# Designing a minibinder for a BON domain-containing protein

The target is a BON domain-containing protein from Sphingobacteriaceae.

Target sequence: MGLFDQVNKAVVNQQQQNNYGDVLKKAGINIPNLWVQDVDGTLTIAGTVPDMQTAEKAVAALKSQPGVVNVFNLLEMEDLTSKNIKMKVITQSSNLNIRKGPGTDYEIVGKAKHESQVQLIKKMYNDWYYVRTEDGVEGFSSANYLQGI

Starting binder: EREREREREREKERVLKEIYKALEEVIEEIRELYRSGSLTDEELLNAKRAMAFVAHKYVVEISKKGDKDLYKYLTEKLQAFFSQPFSAWKKALQ

All structures and binding outcomes here are computed; none has been measured.

## Around the target's W35 and F72

Trial 1. What does R49→M do in the binder's helix 2?

Result: A predicted loss, so the starting design stays the reference. Both side chains lie against target W35 and A46, but methionine cannot make arginine's hydrogen bond to the backbone of target N33. Binder F53 also leaves W35. The site may prefer a side chain with a polar tip.

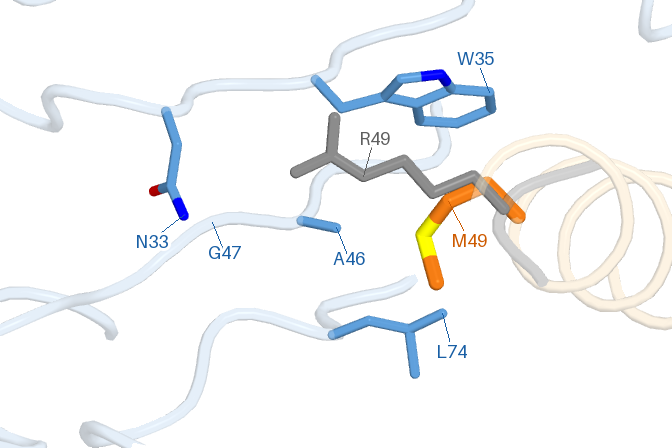
R49→M near target N33, W35 and A46, with the old side chain gray, the new one orange and target residues blue. Dashes in these pictures mark polar contacts in a single prediction; the text goes by what most predictions agree on, which may be fewer bonds.

Trial 2. How does the binder fare with L23→Y in helix 1 and F82→Y in helix 3?

Result: The pair scores below the reference. Y23 makes fuller contact with target L3, while Y82 only grazes target L74. Binder H56 loses its hydrogen bond to target T44, and binder K77 its salt bridge to target D105. These losses may outweigh a new bridge from binder K91 to target E138, though neither mutation can be singled out.

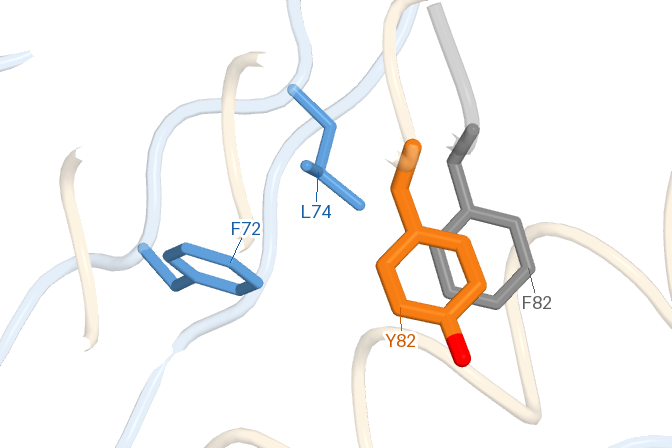
F82→Y beside target F72 and L74.

Trial 3. What follows from E25→S in helix 1 with Q79→M in helix 3?

Result: A large predicted loss. Position 25 has no lasting contact with the target either way. Q79 hydrogen-bonds to the backbone of target N73 and touches target Y125; methionine gives up both and rests against target F72 and N73. The missing bond is a plausible cause, but serine could also weaken helix 1.

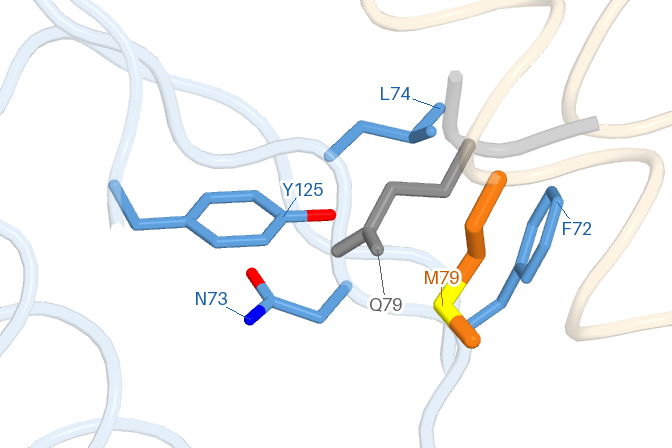
Q79→M among target F72, N73 and Y125.

Trial 4. What is the effect of N46→T in helix 2 with A88→W in helix 4?

Result: The pair is predicted to be neutral and is not kept. N46 only brushes target Q14, whereas threonine meets the nonpolar target V11. Tryptophan, for all its size, remains at the fringe of target Y130. Binder Q94 loses a backbone hydrogen bond to target K100, so small gains and losses may cancel.

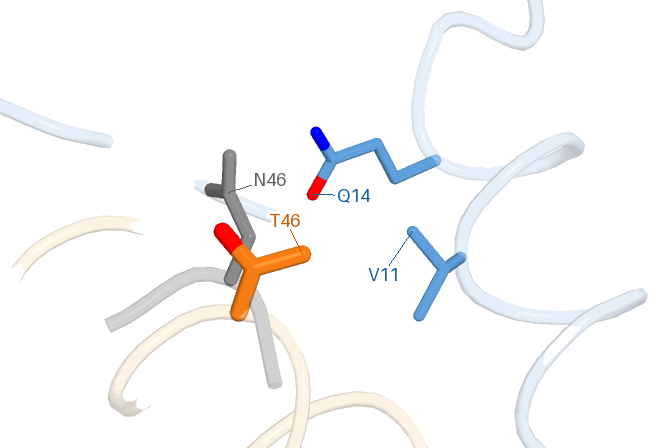
N46→T near target V11 and Q14.

## Helix 1 and the target's strands

Trial 5. How do E29→R in helix 1 and K57→Y in helix 2 compare with the reference?

Result: The modelled interaction gets weaker. Position 29 touches target F4 with either charge. K57 hardly reaches target V39, while tyrosine covers both V39 and T42. However, binder V60 leaves target T42 and binder L78 leaves target F72. The ring may displace its neighbors, although the charge reversal could also contribute.

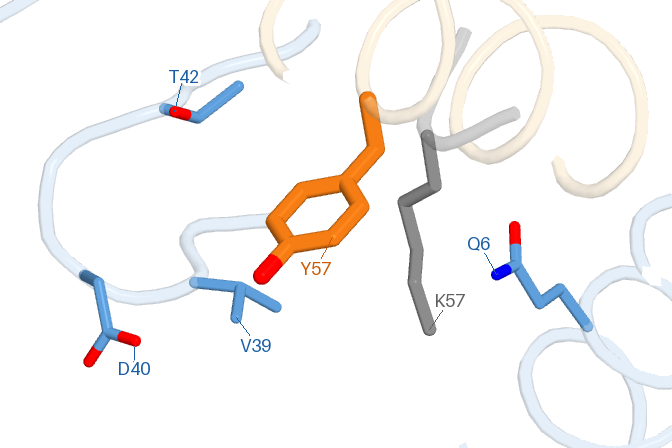
K57→Y beside target V39 and T42.

Trial 6. What happens with E29→A in helix 1 and L78→K in helix 3?

Result: The calculation strongly disfavors the pair and finds no reliable placement for the binder. In the reference, E29 touches target F4 and L78 touches target F72. Putting a charge into that second, hydrophobic contact is a likely problem, but the two mutations are not separated.

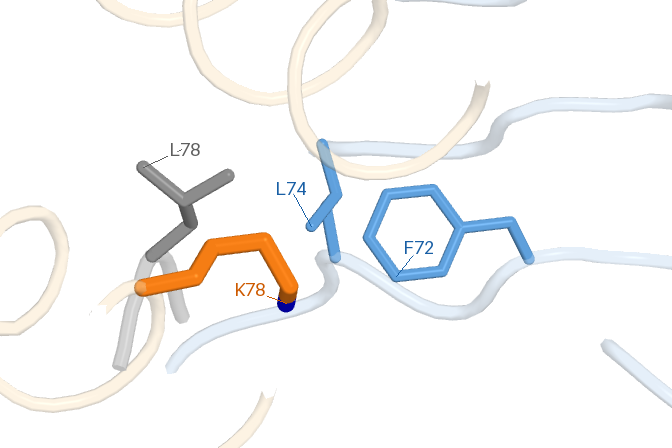
L78→K with target F72 and L74.

Trial 7. What does I19→D do in helix 1?

Result: It is predicted to be strongly deleterious. Neither residue keeps in contact with the target, yet the binder shifts, and its R49, Y71 and K77 lose touch with target A46, N70 and Y106, respectively. Isoleucine may support the binder's own hydrophobic core, where aspartate would be costly.

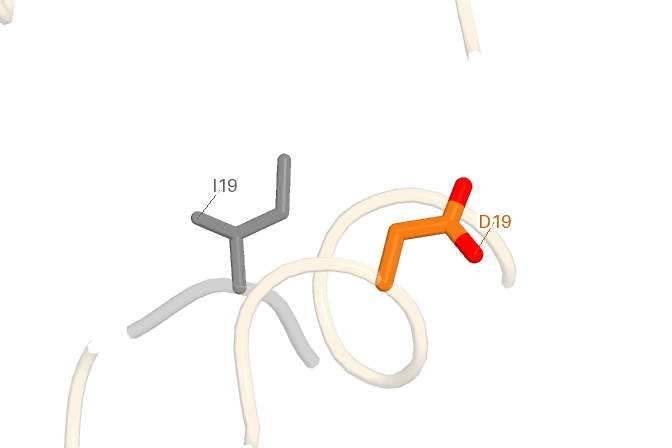
I19→D, with the old binder laid onto the new pose and no target residue close enough to draw.

Trial 8. How does F53→A in helix 2 fare?

Result: It scores level with the reference and is not kept. Phenylalanine spans target W35, Q37 and V39; alanine retains W35 and Q37 and trades V39 for T44. Binder H56 gains a hydrogen bond to the backbone of target L43, while binder R49 loses its bond to target N33. The aromatic ring appears dispensable.

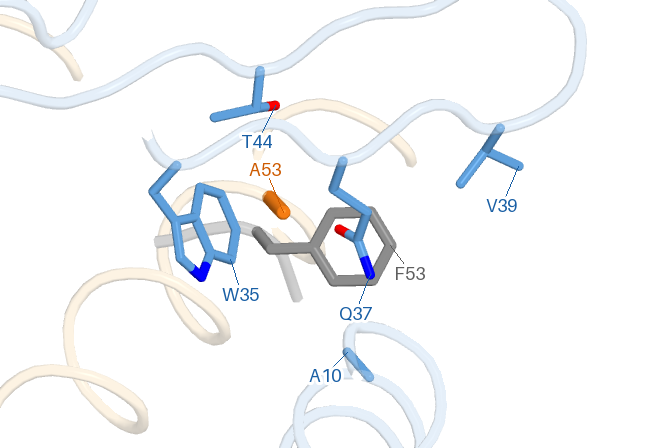
F53→A facing target W35, Q37, V39 and T44.

Trial 9. What comes of combining F53→T and K57→V in helix 2?

Result: A predicted gain, and this design becomes the reference. T53 keeps only Q37 of phenylalanine's target partners, while V57 settles against target V39, which lysine only skimmed. Binder H56 adds a hydrogen bond to the target L43 backbone and a contact with target N70. Binder R49 loses its bond to target N33, so that bond seems inessential. Compact side chains may let the helix fit the strands more closely, but neither mutation is tested alone.

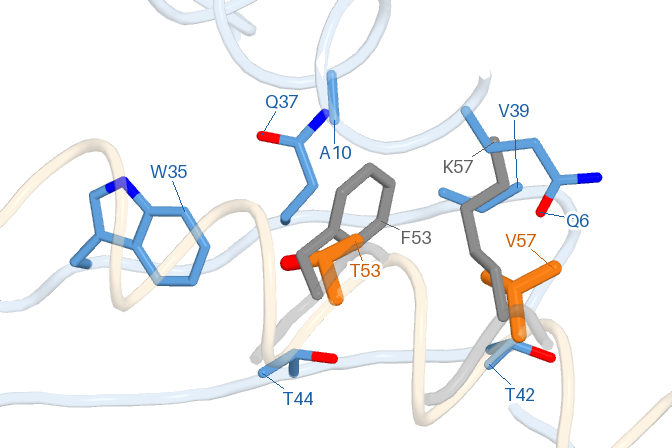
F53→T and K57→V facing target Q37, V39, T42 and T44.

## The faces of helices 2 and 3

Trial 10. What does E76→W do in the binder's helix 3?

Result: It scores below the new reference. Glutamate sits at the edge of target Y106, and tryptophan only grazes target D105 and Y106. The contacts do not explain the loss; a large hydrophobic ring may simply be left exposed.

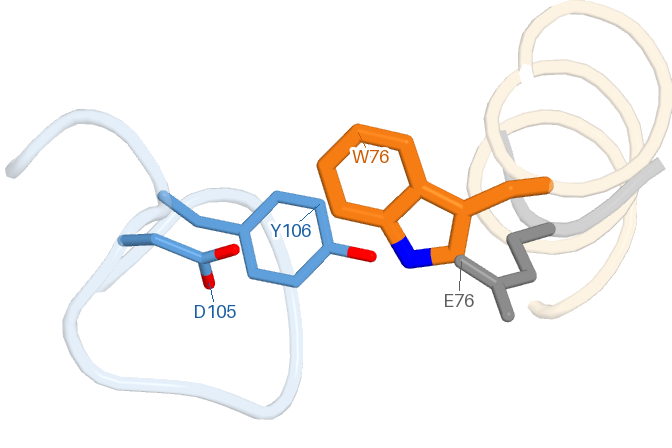
Binder E76→W near target D105 and Y106.

Trial 11. How does helix 3 respond to T75→V with S83→P?

Result: The modelled interaction gets much weaker. Valine preserves threonine's contact with target F72, and position 83 stays marginal near target M124. Binder P85 loses target I121. Proline lacks a backbone NH and could distort the end of the helix, though valine's share is unknown.

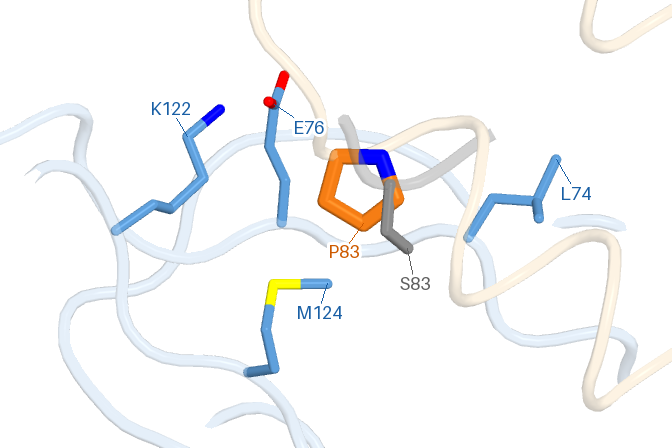
S83→P near target L74, K122 and M124.

Trial 12. What is the effect of R49→Y in helix 2?

Result: No clear predicted change, so arginine stays. Tyrosine keeps the contact with target W35, adds target A46 and hydrogen-bonds to the target's E76. Binder A22, Y58 and L78 lose target F4, L3 and F72, respectively, perhaps offsetting this. Unlike methionine, arginine and tyrosine both have polar tips, which fits the inference from trial 1.

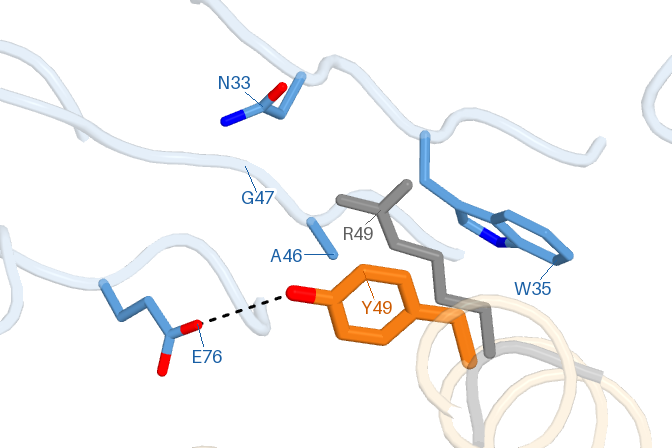
R49→Y beside target W35, A46 and E76.

Trial 13. How does T53→S in helix 2 compare?

Result: It is predicted to be neutral, and threonine is retained. Serine still touches target Q37 and also meets target T44. As with alanine earlier, the position seems to need little bulk.

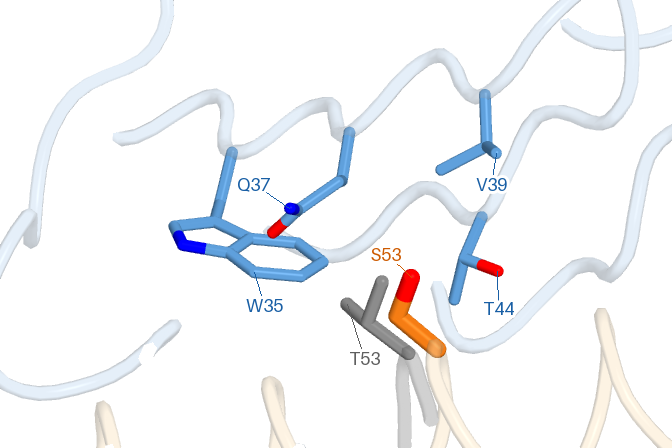
T53→S facing target Q37 and T44.

Trial 14. What follows from V60→A in helix 2 with T75→Y in helix 3?

Result: The calculation has no clear preference, and the reference stands. Alanine largely gives up valine's contact with target N70. Y75 stays against target F72 and adds hydrogen bonds to the backbone of target V71 and N73. The two effects may balance.

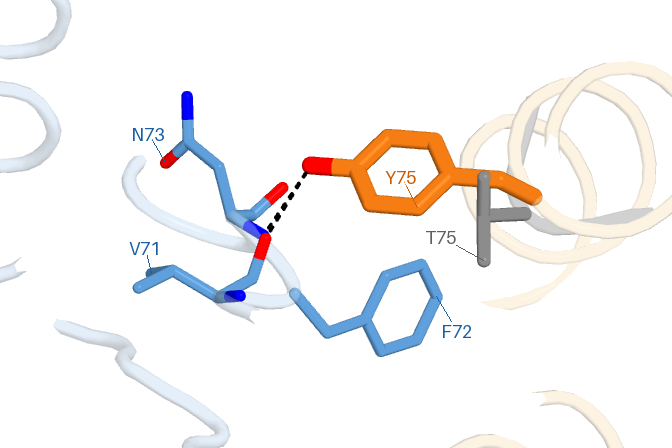
T75→Y along target V71, F72 and N73.

Trial 15. What does Q79→R do in helix 3?

Result: It is favored by the calculation and becomes the reference. Arginine keeps glutamine's hydrogen bond to the target N73 backbone and its contacts with target F72 and Y125, and also lies against N73. Binder A80 gains a backbone hydrogen bond to Y125 and binder S83 now touches it, while binder K77 leaves target Y106. A long hydrogen-bond donor seems to suit this site, consistent with the predicted loss for the methionine-containing pair.

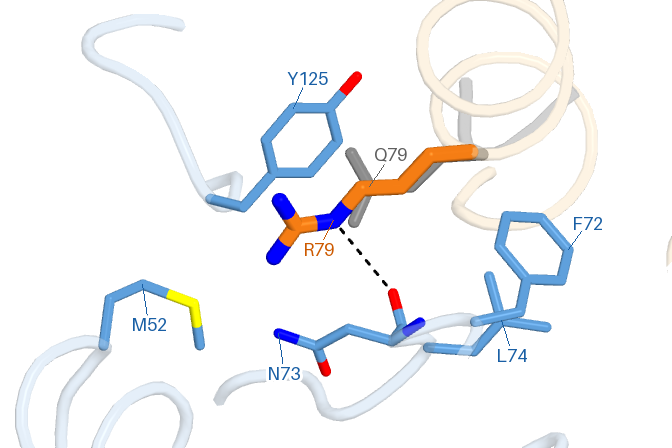
Q79→R among target F72, N73 and Y125.

## The whole interface

The best design carries F53→T, K57→V and Q79→R. It scores far above the start, with a confidently predicted interface.

Final binder: EREREREREREKERVLKEIYKALEEVIEEIRELYRSGSLTDEELLNAKRAMATVAHVYVVEISKKGDKDLYKYLTEKLRAFFSQPFSAWKKALQ

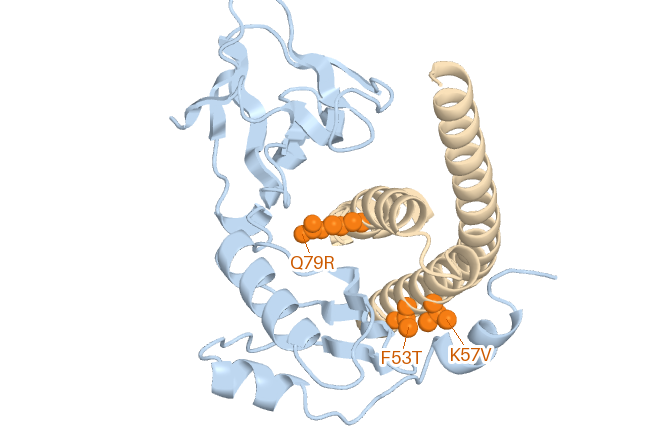
The final complex, with the target pale blue, the binder pale orange and side chains that differ from the start as orange spheres.

The predictions favor a binder that covers target L3 and F4 with nonpolar side chains, here A22, L23, V26, V54, A55 and Y58. Along the target's strands, they favor a small residue at binder position 53 facing Q37, paired with a compact hydrophobic one at 57 facing V39. Binder H56 hydrogen-bonds to target T44 and the L43 backbone, and position 49 accepts arginine or tyrosine against target W35.

Binder T75, L78 and F82 gather around target F72, while position 79 fares best in the models as arginine, bonding to the target N73 backbone beside Y125. Binder K77 and K91 supply positive charges for target D105 and E138.

The predictions argue against methionine at binder position 49, aspartate at 19 and tryptophan at 76. Tyrosine at 23, 57 or 82, lysine at 78, methionine at 79 and proline at 83 are also suspect, though each is tested only alongside another mutation.